An antibody Fv against a bacterial DUF2188 domain-containing protein

The target was a DUF2188 domain-containing protein from bacteria, with the sequence: MAKSGRTVSQRDDGTWANQKDGGRRATSLHKSQKQAADAARQNLKIEGGGELKIKNEDGKIRQKDTIAPAKDPFPPNG

The starting Fv, numbered sequentially along each chain, was: VH: QVQLQESGPGLVKPSETLSLTCTVSGGSITSSKYNWTWIRQSPGKGLEWIGHIRNTKRPNYNPSLKSRLTISIDTSKTQFSLKLSSVTAADTAIYYCVRLNIATGFDIWGQGTMVTVSS VL: DIQMTQSPSSLSASVGDRVTITCQASQDVSNFFNWYQQKPGKAPKLLIYDINKLHTGVPSRFSGSGSGTDFTFTISSLQPEDIATYFCQHSYEPPPAFGGGTKVEIK

Co-folded model of the target and the binder:
């Protein structure tokens, strides 16, 4: 169950979108992947934590981050 | 040094297709950093973005022109092109091919070519 | 579509004067906001990007400021070679758009 999640991806015009998972529109647009990821992390912190997915220019997921302690149904034992 | 040069007919009859080519020299046309753009400027009016193409991605068009517009790229010739169908006098303008550096802006412009739509 | 309203449409000033041009976007454009200079018979030239960053080779007398929807372009000390039309521009969402321009002349 994903309570909050965001995806950072590159649009066809080369801009980077910070988008809420399941949303129709980007929350914000940025000139770099890093800028979009930073914005997405800040949004997720305010929203109570969640999952951040960062996609490469080719659309494949490069990175997944859990922002703040969140509802991870399978946390590592350790 | 990267340079852009427009080529094509300067006179086009109403209802016909305006066709322009931009030749890019001194650099690559395949980098993901750049959008290859057409912008026009009407006499006495400001600048109007027409559309762009980015490497092999699908083009983006100004909605006001979309139904008449085709932009394409030929990476082997380092060229990109504009076709605007069904032209009228309202399409008379100076046409620029322009590089958009996504990190900054429209940083390299061709010299521009005047296109007149006239009987 | 996002409209760019630029003012004034023209101005005259003396060499050495401070010149200020304003631009208003109809929606928030974040930092996707630039200024261009066009001299007669020439293509536009990028001066300022990301609201306030000087493009390479641009003299420091040019500056930009503002945020969101309201932006300002300043020439701190007008020089004869600054006679041109200046345009604001956004690239936040397609279509990118330019302001109507400000023609700057010397008195």

All structures and effects described here were computed, and none was measured in an experiment.

The first variant changed R to K at VH position 58 and left predicted binding about the same. The arginine had only grazed target D12, and the lysine made no lasting contact. Elsewhere, VH R54 lost its hydrogen bond to the target D12 backbone and VL D50 its packing against target K31, at no evident cost.

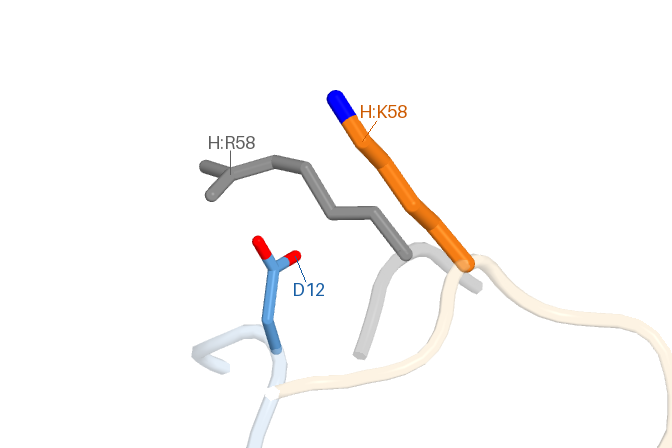
R to K at VH position 58 beside target D12, with the old side chain gray, the new one orange and the target blue. In every panel, a dashed line is a polar contact in that particular model; the text follows the consensus of the predictions, so the two can differ.

A variant combining S to D at VH position 32, R to S at VH 54, N to A at VH 60 and N to D at VL 34 was a far poorer predicted binder. It had no reliable docked position. VH S32 had hydrogen-bonded to target E57, which an aspartate might repel, while VH R54 had bonded to the target D12 backbone and lain against G14. Both asparagines were peripheral, but no single edit could be blamed.

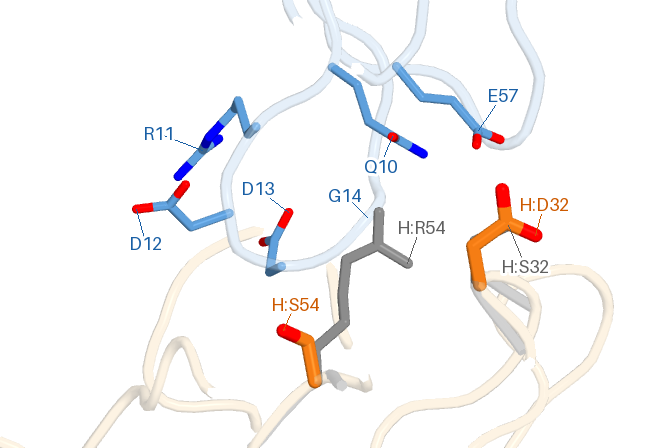
The edits at VH 54 and 32, overlaid on the earlier pose, with target Q10 to G14 and E57.

Changing S to T at VH position 32, N to L at VH 35, T to N at VH 104 and D to Y at VL 50 was predicted to diminish binding. The placement became uncertain. Leucine could not replace the hydrogen bond from VH N35 to the target D13 backbone, nor tyrosine the salt bridge from VL D50 to target K31. Either loss might have contributed, as might disturbing the bonds of VH S32 to target E57 and the VH T104 backbone to target K31.

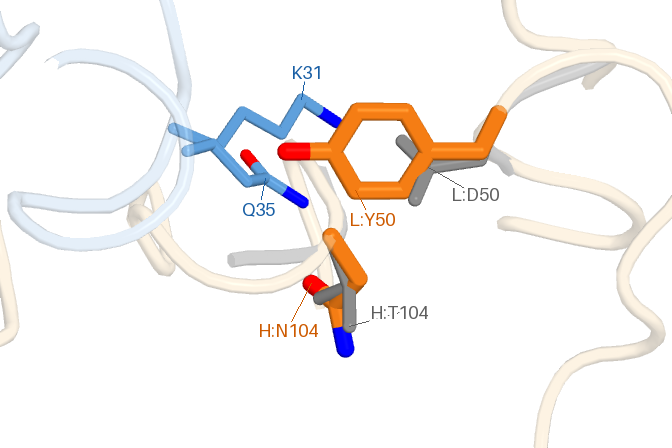
The edits at VL 50 and VH 104, overlaid on the earlier pose, with target K31 and Q35.

P to S at VL position 94 made little difference to predicted binding. The proline in CDR-L3 had brushed target R11 and D13, and the serine, although able to hydrogen-bond, engaged neither steadily. The backbone bond from VH T104 to target K31 also disappeared.

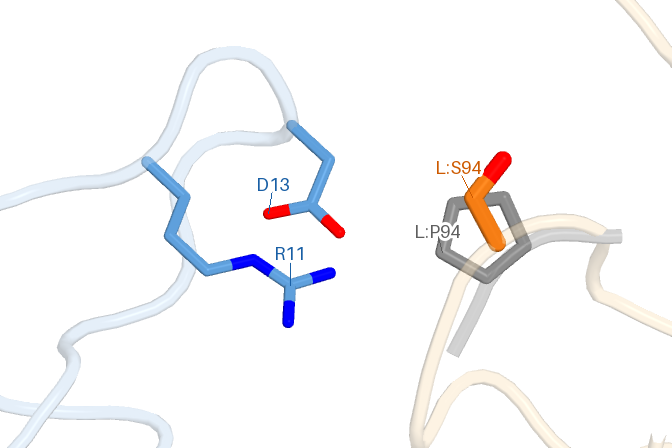
P to S at VL position 94, with target R11 and D13.

With D to K at VL position 50, the Fv was a much poorer predicted binder. The aspartate in CDR-L2 had rested against target K31 and paired with its charge. Reversing that charge probably turned attraction into repulsion, and no dependable complex emerged.

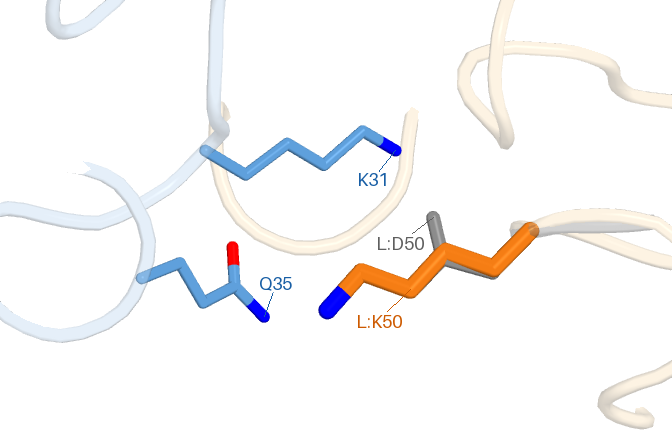
D to K at VL position 50, overlaid on the earlier pose, with target K31 and Q35.

The edit I to L at VH position 102 left predicted binding essentially unchanged. Both isomers lay against target G14, suggesting that the backbone exposed at this glycine accepted either aliphatic shape. VL P94 gained contact with target D13, while VH R54 lost its bond to the target D12 backbone.

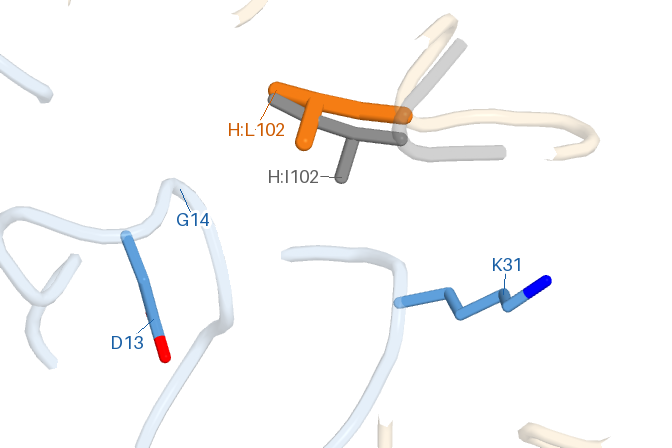
I to L at VH position 102, with target D13, G14 and K31.

Together, S to A at VH position 32, R to Q at VH 54, N to Y at VH 60 and F to L at VL 32 were predicted to diminish binding sharply. The Fv could not be placed with confidence. The edits removed the hydroxyl that bonded to target E57, the arginine beside target D12 and G14, and a ring covering target T15, L29, H30 and K31, while adding bulk near target D12 and D13. Their separate shares were unknown.

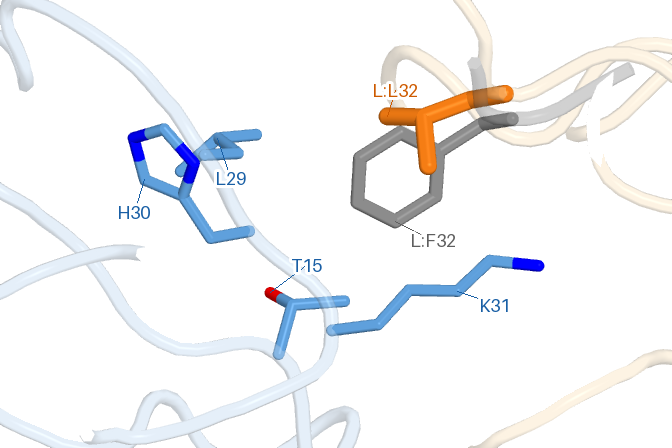
F to L at VL position 32, overlaid on the earlier pose, with target T15, L29, H30 and K31.

Another variant carried S to H at VH position 32, N to A at VL 31, F to Y at VL 32 and D to G at VL 50, and was a far poorer predicted binder. Its docking was unresolved. Glycine could not supply the salt bridge to target K31, a plausible cause. However, the hydroxyl added to the VL 32 ring, the histidine facing target E57 and the loss of an asparagine that skimmed target K31 were not tested separately.

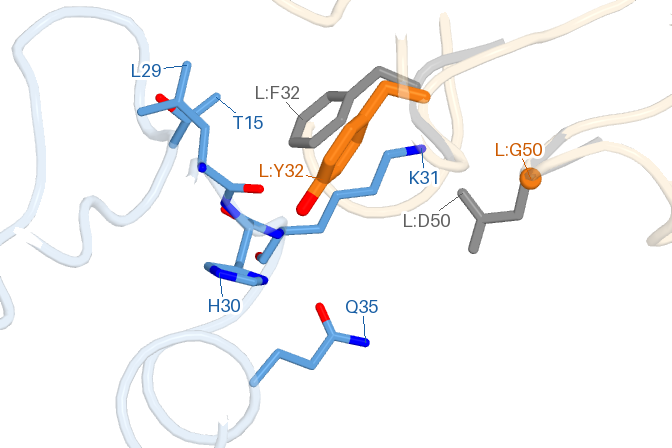
The edits at VL 32 and 50, overlaid on the earlier pose, with target T15, L29, H30, K31 and Q35.

Predicted binding held roughly level after A to P at VH position 103. The alanine in CDR-H3 had scarcely reached target K31. The proline backbone hydrogen-bonded to that lysine, but the corresponding bond from VH T104 vanished, so one contact apparently just replaced another.

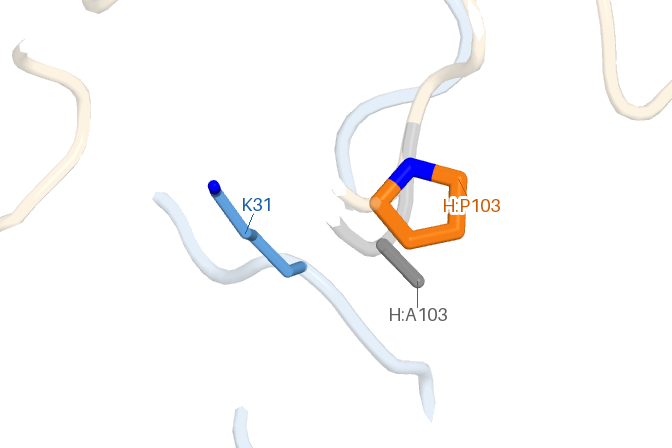
A to P at VH position 103, with target K31.

On its own, F to L at VL position 32 gave a poorer predicted binder. The phenylalanine in CDR-L1 had spread across target T15, L29, H30 and K31, whereas the leucine variant found no convincing pose. Hydrophobicity alone seemed insufficient, perhaps because this patch needed a broad, flat ring.

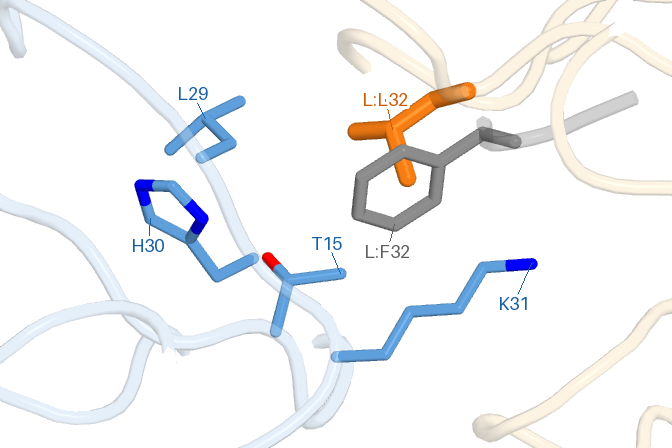
F to L at VL position 32, with target T15, L29, H30 and K31.

Y to N at VL position 92 was predicted to diminish binding greatly. The tyrosine in CDR-L3 had leaned on target L29. A short polar amide probably covered that hydrophobic side chain poorly, and the complex lost its defined arrangement.

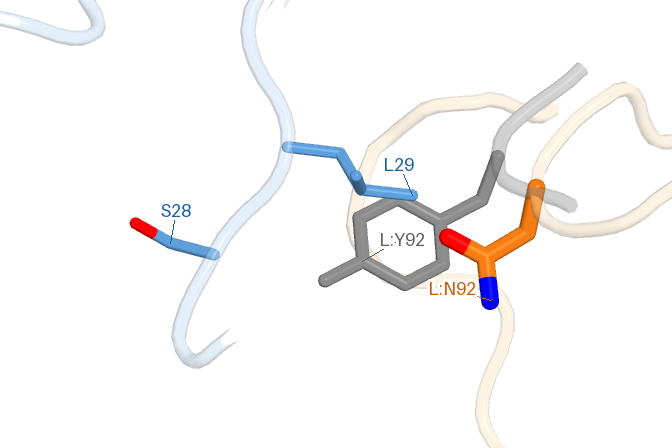
Y to N at VL position 92, with target S28 and L29.

The variant with N to K at VH position 35 was a much poorer predicted binder. The asparagine in CDR-H1 had hydrogen-bonded to the backbone of target D13, and with lysine no trustworthy pose remained. A positive charge might seem suited to this acidic loop, but the backbone bond probably depended on a compact polar group.

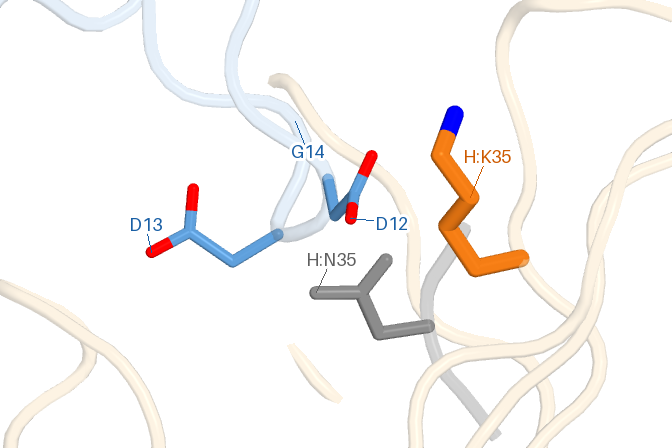
N to K at VH position 35, with target D12, D13 and G14.

P to D at VL position 95 was predicted to boost binding, and this variant replaced the starting Fv as the best design so far. Neither residue contacted the target steadily, so the effect was presumably indirect, perhaps through a less constrained CDR-L3. VH N35 now also pressed against target D13, VH R54 bonded to the target R11 backbone, and VH K57 met target D12. In exchange, VH S32 released target E57, VH H52 left target D13, and VH T104 lost its bond to target K31.

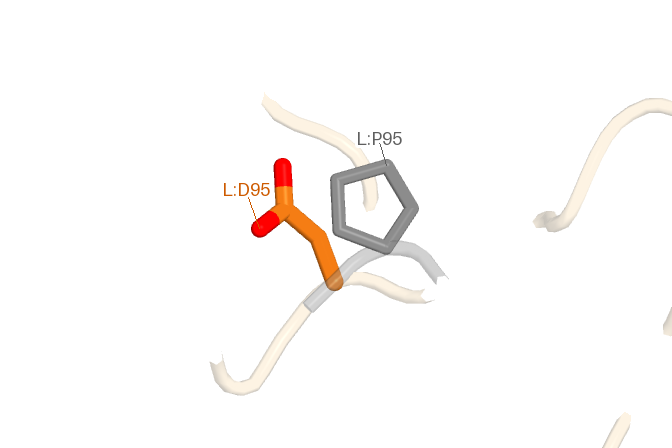
P to D at VL position 95, with no target residue close enough to be drawn.

On that new background, N to R at VH position 35, K to R at VH 57, Y to L at VL 92 and E to D at VL 93 gave a far poorer predicted binder. No pose was well supported. VH N35 had held target D13, and VL Y92 had both covered target L29 and bonded to its backbone. Both had been sensitive to single edits, making them likelier causes than the conservative changes to VH K57, beside target D12, and VL E93, which had paired with target R11 and R25.

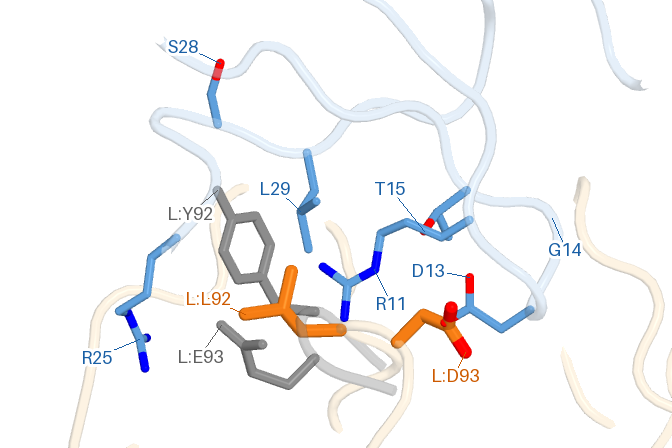
The edits at VL 93 and 92, overlaid on the earlier pose, with target R11, D13, G14, T15, R25, S28 and L29.

The combination of R to K at VH position 58, P to K at VH 59, E to D at VL 93 and P to S at VL 94 was a better predicted binder, and became the best design so far. VL P94 had simply rested against target R11, whereas the serine hydrogen-bonded to target R11 and D13, reaching D13 through its backbone as well. The shorter VL D93 kept the salt bridge to target R11, gave up R25 and touched L29. VH K58 preserved a salt bridge that arginine had by then formed with target D12, while VH 59 stayed out of steady contact.

Elsewhere, VH S32 and H52 regained their contacts, while VH N35 lost its packing on target D13 and VH R54 its bonds to the target backbone. The serine's new bonds offered an attractive explanation, but no edit was isolated here. Since the VH 58 and VL 94 edits had each been neutral in the starting Fv, any benefit from them probably depended on their surroundings.

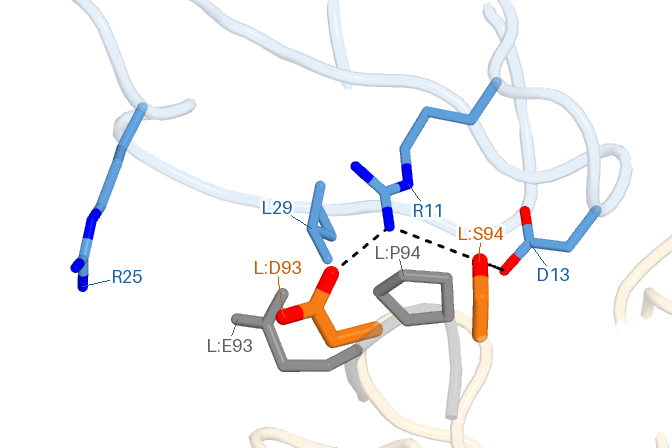
The edits at VL 93 and 94, with target R11, D13, R25 and L29.

P to A at VL position 96 was predicted to boost binding further, and was carried forward. Neither side chain had a steady hold on the target, and the contacts did not explain the gain. Removing the proline may have helped CDR-L3 settle.

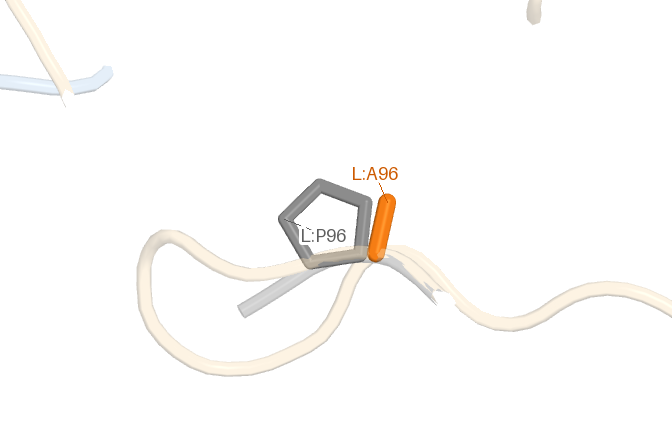
P to A at VL position 96, with no target residue close enough to be drawn.

Made on the best design so far, D to Y at VL position 50 was predicted to diminish binding severely. The aspartate had formed a salt bridge with target K31, and the neutral, bulky tyrosine left the docking uncertain. Every variant lacking this aspartate had fared poorly, suggesting that the negative charge mattered.

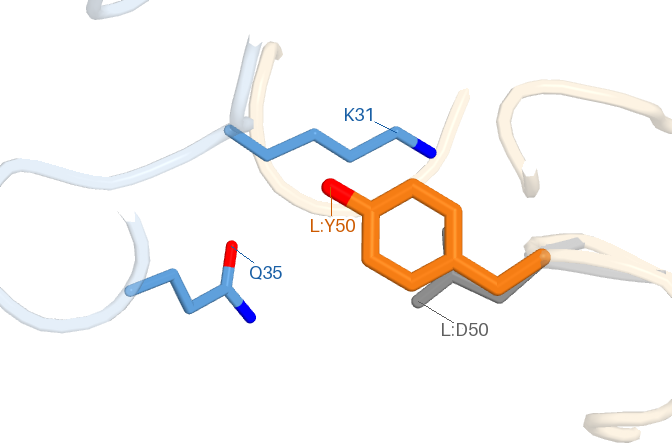
D to Y at VL position 50, overlaid on the earlier pose, with target K31 and Q35.

The best design overall carried VH K58 and K59 with VL D93, S94, D95 and A96. It was a far better predicted binder than the starting Fv and had a confidently modelled interface.

Its sequence was: VH: QVQLQESGPGLVKPSETLSLTCTVSGGSITSSKYNWTWIRQSPGKGLEWIGHIRNTKKKNYNPSLKSRLTISIDTSKTQFSLKLSSVTAADTAIYYCVRLNIATGFDIWGQGTMVTVSS VL: DIQMTQSPSSLSASVGDRVTITCQASQDVSNFFNWYQQKPGKAPKLLIYDINKLHTGVPSRFSGSGSGTDFTFTISSLQPEDIATYFCQHSYDSDAAFGGGTKVEIK

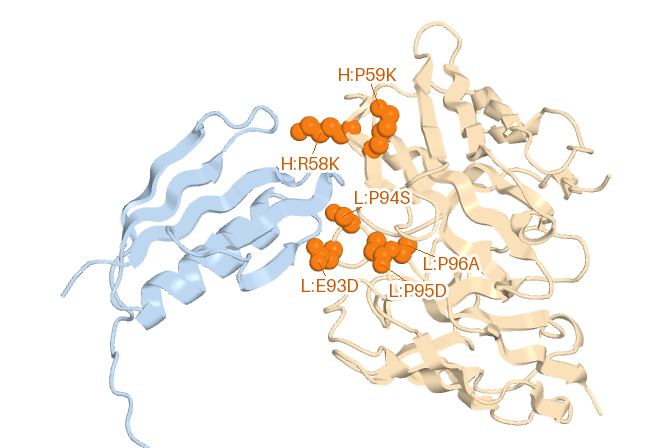
The whole final complex, with the target pale blue, the binder pale orange and side chains that differ from the start as orange spheres.

The predictions favored a binder that held two neighboring parts of this target. At target T15 and L29 to K31, they favored aromatic rings at VL 32 and 92 and an acid at VL 50 to pair with K31. Along target R11 to G14, they favored a compact amide at VH 35 for the D13 backbone and accepted either isoleucine or leucine at VH 102 over G14. The best design also set a base at VH 58 against target D12, an acid at VL 93 against target R11 and a serine at VL 94 between target R11 and D13, with VH H52 and R54 packed alongside.

Replacing the prolines at VL 95 and 96 was favored even without direct contact. The changes to avoid, by these predictions, were removing or reversing the charge at VL 50, trading either aromatic ring for a smaller side chain, and putting a long basic residue at VH 35.